# Mutating a nanobody against the toxin HigB-2

The target is the bacterial toxin HigB-2: MLFVELTPFIAFRAAHWADEELRSLQNHLLENPNAGDVIRGSSGLRKLRWAASGRGKRGGARVIYYHYVSNERIYLIYGYVKNEQEDLTPEQIKLLAQLMKDITHG

The starting nanobody, numbered sequentially along its chain: QVQLVESGGGLVQAGGSLRLSCAASGSTSEPYPMGWYRQAPGKQRELVAAILRSGYIYYADSVKGRFTISRGNAKNTVYLQMNSLSVEDTAVYYCAAIIPLRTDDPYVERIYLYWGQGTQVTVSS

Predicted structure:
């Protein structure tokens, strides 16, 4: 299983997580790649609710990712904390879905 | 490695138009996914428009019907035609491109969003 990080996710984890938190997420997705809920209308993007470990905060993180089964890749696309940002709009979801098609099929 | 060069910014009166252009350095057989972000003082950088390799186009709601993104003859050149400008469009506009980068770790790949230095657009009333 290969993890592919996009810049928005890299920026999120650098601002919010220690390296241990990224490793925990990766191990969780290795055991259950389909843990996140499929986002409606997204052609397979998933949203995973991720609670901070250790000295956790109220309102966990949300991780947007894509599991590309035929290539054994997990694309970590975006992350946010619910209280800091609104959910993605339907148009933003459509853009991300098209971007993943470009990246995976192009 | 890859450099993005924006041009076309400046001062314009409300209701006016500007055309931004951006060229990405480097040779490629296929175009990069490219777009435009903007950042007004004290605000977060926001995606304004994007054009993907497939030709799919995205616009933020705040600019729909007023802004048009397009590619030039060179595959890694994009334009942003901005019409009916208002004071709320005042910002630094950044050209952006999505470019895969291999890392030294064979189990990790990264896909970077590159930005240029930006071009100032100021809309006066």
């Amino acid at each position: 299983m290969l993890f592919v990080e996009l810049t928005p996710f890299i920026a999120f984890r650098a601002a919010h997580w220690a390296d241990e938190e990224l490793r925990s997420l990766q191990n969780h997705l290795l055991e259950n790649p389909n843990a996140g809920d499929v986002i409606r209308g997204s052609s397979g993007l998933r949203k995973l609710r991720w609670a901070a470990s250790g000295r956790g905060k109220r309102g966990g993180a949300r991780v947007i990712y894509y599991h590309y089964v035929s290539n054994e890749r997990i694309y970590l696309i975006y992350g946010y904390v619910k209280n800091e940002q609104e959910d993605l709009t339907p148009e933003q979801i459509k853009l991300l879905a098209q971007l993943m098609k470009d990246i995976t099929h192009g | 490695q890859v450099q993005l060069v924006e041009s076309g910014g400046g001062l314009v009166q409300a209701g006016g138009s500007l055309r931004l252009s951006c060229a990405a350095s480097g040779s490629t057989s296929e175009p990069y996914p490219m777009g435009w972000y903007r950042q007004a003082p004290g605000k977060q950088r926001e995606l304004v428009a994007a054009i993907l390799r497939s030709g799919y186009i995205y616009y933020a709601d705040s600019v729909k019907g007023r802004f048009t993104i397009s590619r030039g003859n060179a595959k890694n050149t994009v334009y942003l035609q901005m019409n009916s400008l208002s004071v709320e469009d005042t910002a630094v506009y950044y050209c952006a491109a999505i470019i895969p980068l291999r890392t030294d770790d064979p189990y990790v790949e990264r896909i970077y969003l590159y930005w240029g230095q930006g071009t100032q657009v100021t809309v006066s009333s």

All structures and binding effects described here are computed predictions, not measurements.

1. The likely effect of Y58I is weaker binding. In the starting binder, Tyr58 of CDR2 lies against target Glu91 and Leu95, whereas the mutant cannot be placed reliably on the target. A short, branched side chain probably cannot cover this stretch of helix as a ring does. The starting sequence remains the working design.

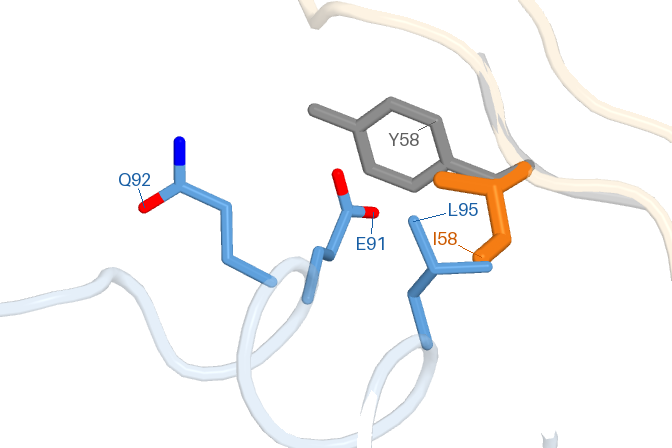
Y58I is laid onto the earlier pose beside target Glu91, Gln92 and Leu95, with the old side chain gray, the new one orange and target residues blue. These views use one predicted model apiece and draw its polar contacts as dashes; the text follows the consensus of the predictions, so the two can differ.

2. Introduced together, S54R and L113V produce no net change in predicted binding. Binder Ser54 hydrogen-bonds to target Asp102, while Arg54 forms a salt bridge there but also presses against the positively charged target Lys101. Binder Val113 keeps leucine's backbone hydrogen bond to target Thr7 but loses its packing. Gains and losses may cancel, and neither mutation is kept.

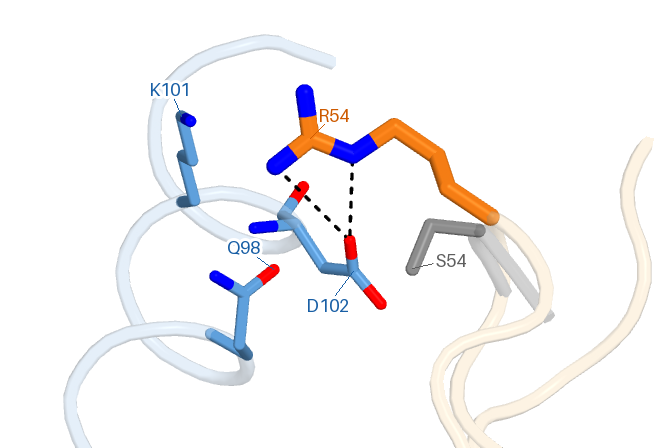
S54R is shown with target Gln98, Lys101 and Asp102.

3. Predicted affinity with Y56R is compromised. Binder Tyr56 rests on target Leu95 and Gln98, and with arginine no dependable complex emerges. A flexible, charged side chain is presumably a poor cover for leucine, and the tyrosine stays.

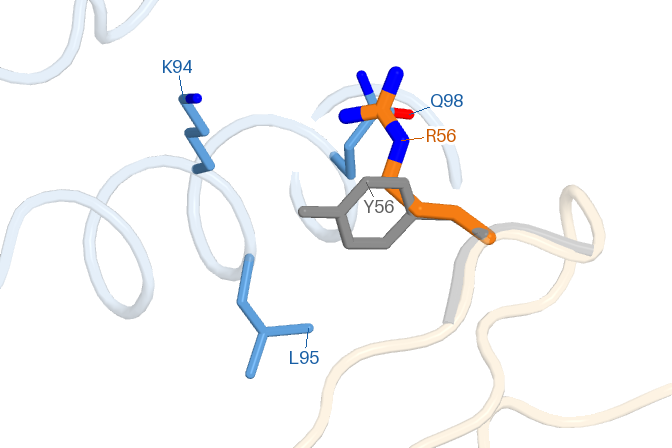
Y56R is laid onto the earlier pose near target Lys94, Leu95 and Gln98.

4. Swap in Y56T, I98V, Y107N and L113H, and the nanobody ends up a weaker binder in the prediction. Besides the Tyr56 contacts, this puts at risk binder Ile98 on target Leu99, binder Leu113 on target Thr7, and the glancing approach of binder Tyr107 to target Leu2 and Phe3. The mutant has no well-defined position on the target, and no single mutation can be blamed. All four are dropped.

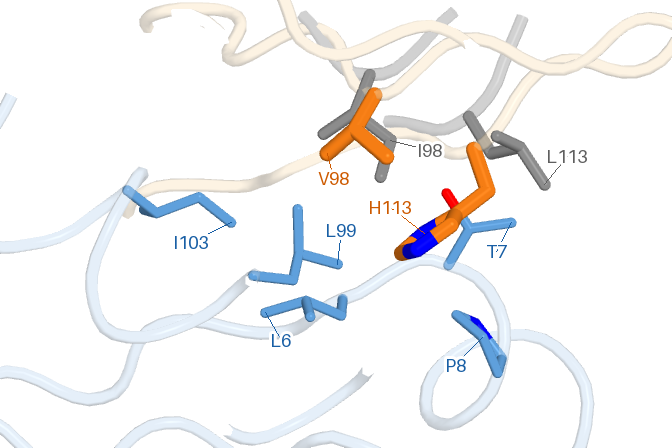
L113H and I98V are shown with target Leu6, Thr7, Pro8, Leu99 and Ile103.

5. If Y112I is applied, binding is predicted to rise sharply. Both side chains at this CDR3 position only graze target Thr7 and Ile10. Some packing even disappears, between binder Pro33 and target Leu99 and from binder Leu52 and Tyr56 to target Leu95. The contacts do not explain the gain. This mutant becomes the working design.

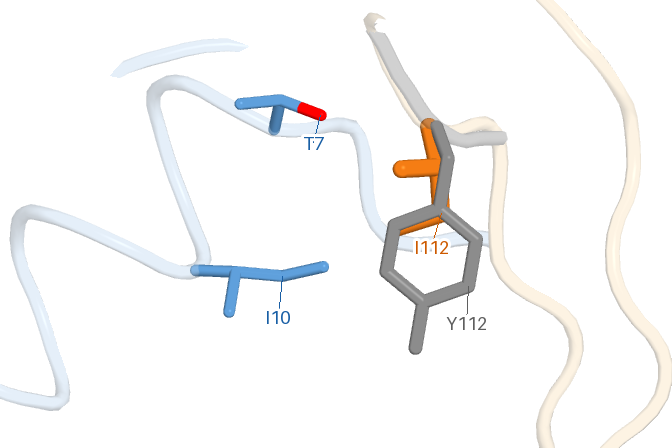
Y112I is shown with target Thr7 and Ile10.

6. The expected effect of L52P is much weaker binding. Leu52 in CDR2 nestles among target Gln98, Leu99 and Asp102, and the mutant finds no convincing fit. Proline offers less hydrophobic reach and restricts the backbone, so it may both remove packing and distort the loop. Leu52 is retained.

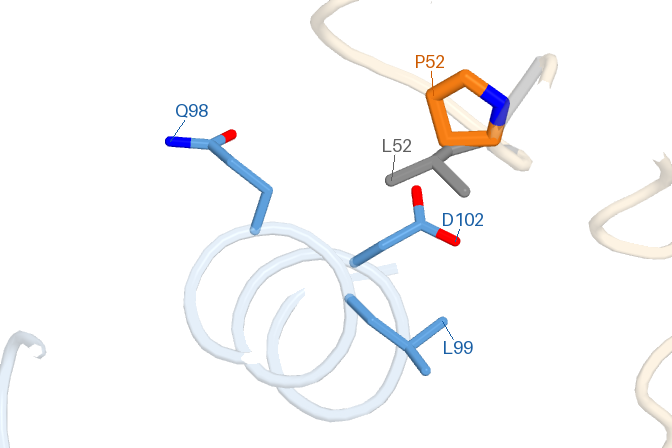
L52P is laid onto the earlier pose beside target Gln98, Leu99 and Asp102.

7. Introduced into the working design, R53H, I98F, E109Y and I111K produce a large loss in predicted binding. Beforehand, binder Arg53 hydrogen-bonds to target Asp102, and binder Ile98 touches target Leu99. Binder Glu109 and Ile111 pair, backbone to backbone, with target Phe3, Glu5 and Thr7, and the isoleucine sits among target Val4, Leu6, Tyr75 and Ile103. The mutant yields no trustworthy complex. Burying a lysine in that hydrophobic patch is a plausible cause, although it is not tested alone. The set is discarded.

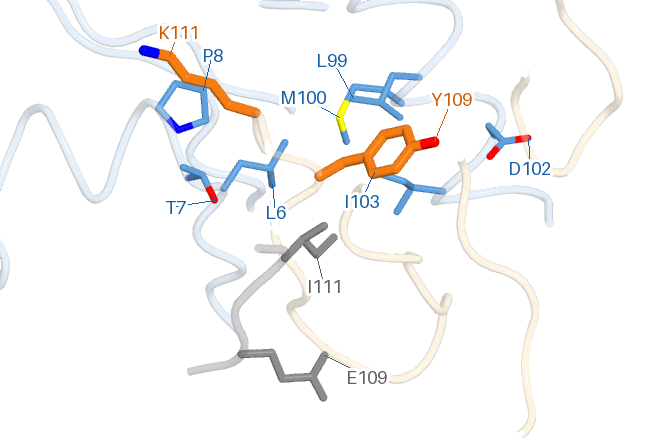
E109Y and I111K are laid onto the earlier pose with target Leu6, Thr7, Pro8, Leu99, Met100, Asp102 and Ile103.

8. Predicted affinity with P33L, Y58F, I98F and D105N is improved. Binder Phe98 keeps isoleucine's contact with target Leu99 and also reaches target Pro8, while binder Phe58 covers target Leu95 as tyrosine did. Binder Leu33 only brushes the target, and position 105 makes no lasting contact before or after. Elsewhere, binder Tyr32 meets target Ile103, binder Leu52 and Tyr56 regain target Leu95, and binder Arg53 and Val108 lose their hold on target Asp102 and Glu5, respectively. Broader hydrophobic packing may explain the gain, and all four mutations are carried forward.

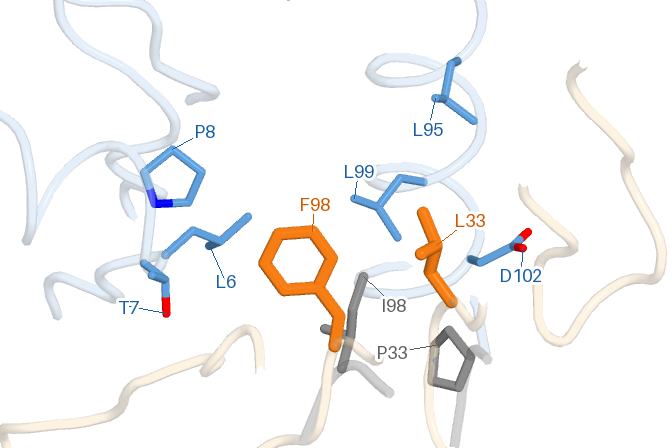
I98F and P33L are shown with target Leu6, Thr7, Pro8, Leu95, Leu99 and Asp102.

9. Swap in S29F and the nanobody is predicted to end up a stronger binder. Neither residue at this CDR1 position touches the target consistently, and the only contact change is a lost salt bridge from binder Glu109 to target Arg73. The interface thus offers no explanation, but Phe29 joins the working design.

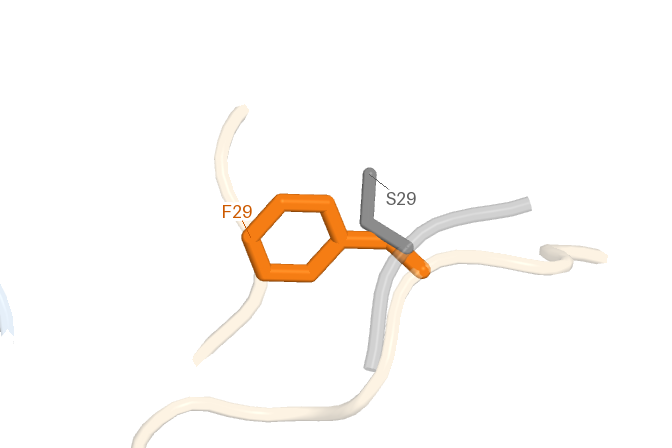
S29F is shown with no target residue near enough to draw.

10. If F98I and L113S are applied, modelled binding goes down. Binder Ile98 scarcely reaches target Leu99 and gives up the ring's contact with target Pro8. Binder Ser113 preserves both the backbone hydrogen bond and the packing at target Thr7. The contacts therefore point to position 98, though a double mutant cannot establish this. Neither mutation is kept.

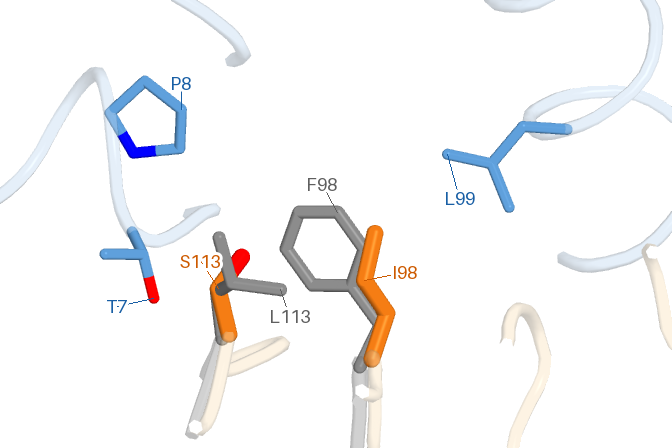
F98I and L113S are shown with target Thr7, Pro8 and Leu99.

11. With E109V and R110Y, binding is expected to be neither stronger nor weaker. Binder Val109 still lies against target Leu2 and Val4 and pairs with target Glu5, but both it and binder Tyr107 lose backbone hydrogen bonds to target Phe3. Binder Tyr110 replaces a salt bridge to target Glu5 with packing and removes a positive charge near target Arg13. Relief of that repulsion may offset the lost bonds. The working design is unchanged.

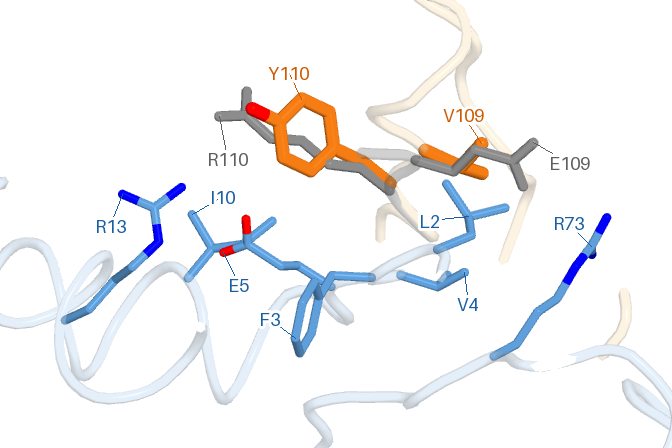
E109V and R110Y are shown with target Leu2, Phe3, Val4, Glu5, Ile10, Arg13 and Arg73.

12. Introduced into the working design, L113Y produces a large loss in computed binding. Tyrosine keeps leucine's backbone hydrogen bond and packing with target Thr7, and binder Phe98 even gains a contact with target Leu6. The ring may be too bulky for this part of CDR3, but the contacts do not account for the loss. The mutation is rejected.

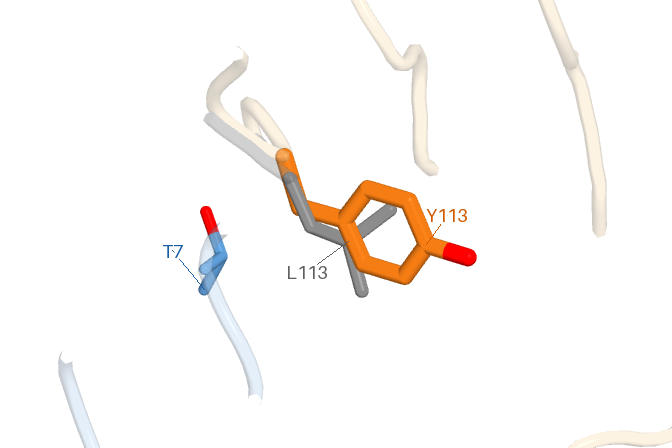
L113Y is shown with target Thr7.

13. Predicted affinity with F98I alone is severely compromised. Packing against target Pro8 and Leu99 again dwindles to a faint touch on the leucine. New contacts from binder Glu109 to target Arg73 and from binder Ile111 to target Tyr75 do not compensate. This reversal isolates the value of Phe98, which probably fills space that isoleucine cannot, and the ring stays. The milder loss in mutant 10 suggests that Ser113 softened the effect there.

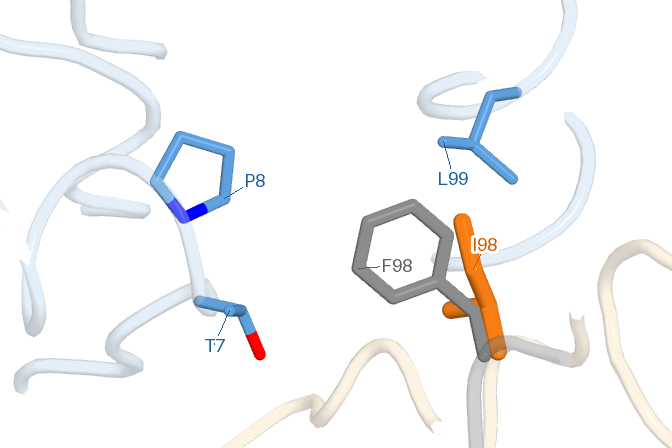
F98I is shown with target Thr7, Pro8 and Leu99.

14. Swap in T28I and the modelled nanobody ends up a weaker binder. This CDR1 position has no stable contact with the target in either form, so the cause is unclear. Added hydrophobicity, favored at neighboring position 29, is evidently no general recipe for this loop. Thr28 is retained.

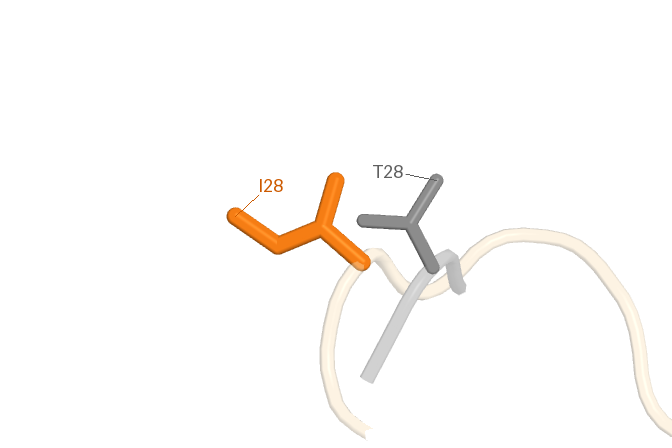
T28I is shown with no target residue near enough to draw.

15. If I111L is applied, binding is predicted to fall. Binder Leu111 keeps the backbone pairing with target Glu5 and Thr7 and still touches target Leu6 and Ile103, but it loses target Val4. The salt bridge from binder Glu109 to target Arg73 returns without rescuing the mutant. Isoleucine's branching close to the backbone seems to fit this patch better, and Ile111 stays.

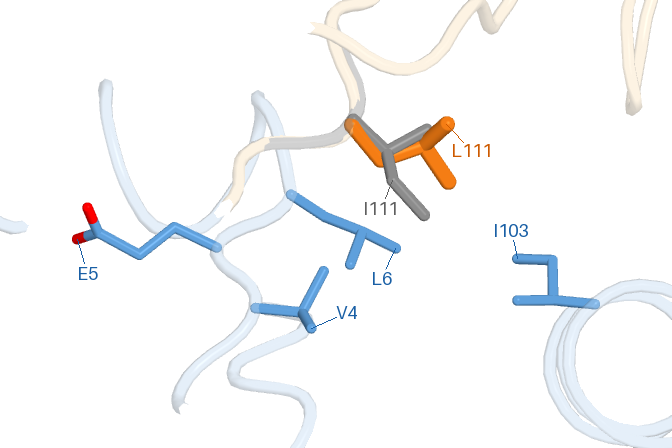
I111L is shown with target Val4, Glu5, Leu6 and Ile103.

16. The predicted effect of R110Q with L113I is stronger binding. Binder Gln110 trades the salt bridge with target Glu5 for a hydrogen bond, stays against target Ile10 and places no positive charge beside target Arg13. Binder Ile113 holds target Thr7 and extends to target Pro8, while binder Phe98 loses that proline and binder Glu109 loses target Val4. Reduced repulsion, the new packing or both may be responsible. The pair enters the working design.

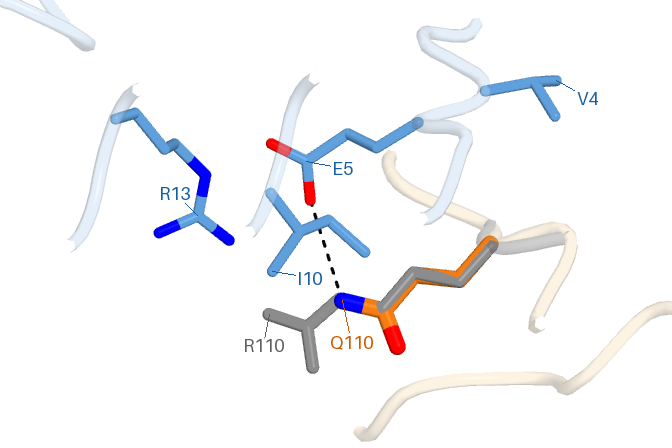
R110Q is shown with target Val4, Glu5, Ile10 and Arg13.

17. Introduced into the working design, E109P produces a large loss in predicted binding. Binder Pro109 touches target Leu2 and Val4 and still pairs with target Glu5, but the salt bridge to target Arg73 is gone. So are the backbone hydrogen bonds from binder positions 107 and 109 to target Phe3. Mutant 11 lost those backbone bonds at no net cost, so proline, which is rigid and lacks an amide hydrogen, may disturb the strand further. Glu109 is retained.

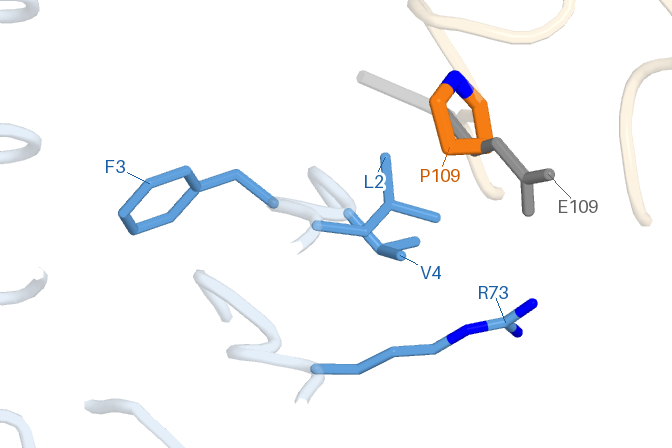
E109P is shown with target Leu2, Phe3, Val4 and Arg73.

The best design overall is mutant 16, which carries S29F, P33L, Y58F, I98F, D105N, R110Q, Y112I and L113I. It is predicted to bind far better than the starting nanobody, and its interface is modelled with confidence.

Its sequence is: QVQLVESGGGLVQAGGSLRLSCAASGSTFEPYLMGWYRQAPGKQRELVAAILRSGYIFYADSVKGRFTISRGNAKNTVYLQMNSLSVEDTAVYYCAAFIPLRTDNPYVEQIIIYWGQGTQVTVSS

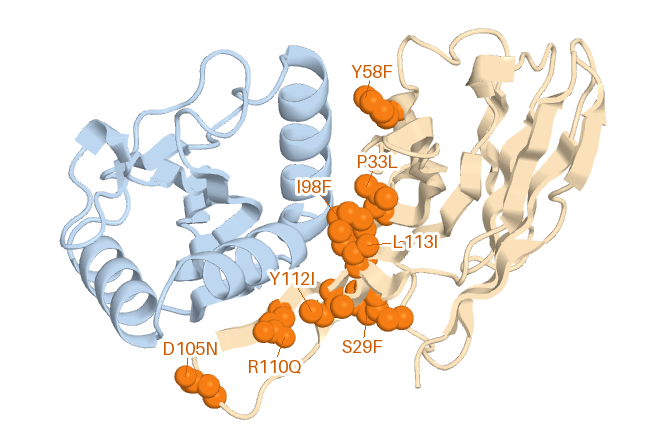
The whole final complex is shown with the target pale blue, the binder pale orange and the side chains that differ from the start as orange spheres.

The predictions favor a binder that engages two surfaces of HigB-2. Along the target's N-terminal strand, binder positions 107, 109 and 111 pair through the backbone from target Phe3 to Thr7. Position 111 prefers isoleucine even to leucine. Neutral glutamine at 110, near target Glu5 and Arg13, is favored in combination with isoleucine at 113, against target Thr7 and Pro8.

Along the target's C-terminal helix, the predictions favor hydrophobic cover for Leu95, Leu99 and Ile103. The binder supplies it with leucine at 52 and aromatic rings at 32, 56, 58 and notably 98, while its Ser54 hydrogen-bonds to target Asp102. Binder Ile112 and Phe29 are also favored, for reasons the contacts do not reveal. The changes to avoid are proline at 52 or 109, arginine at 56, isoleucine at 28, 58 or 98, tyrosine at 113 and, less certainly, a buried charge at 111.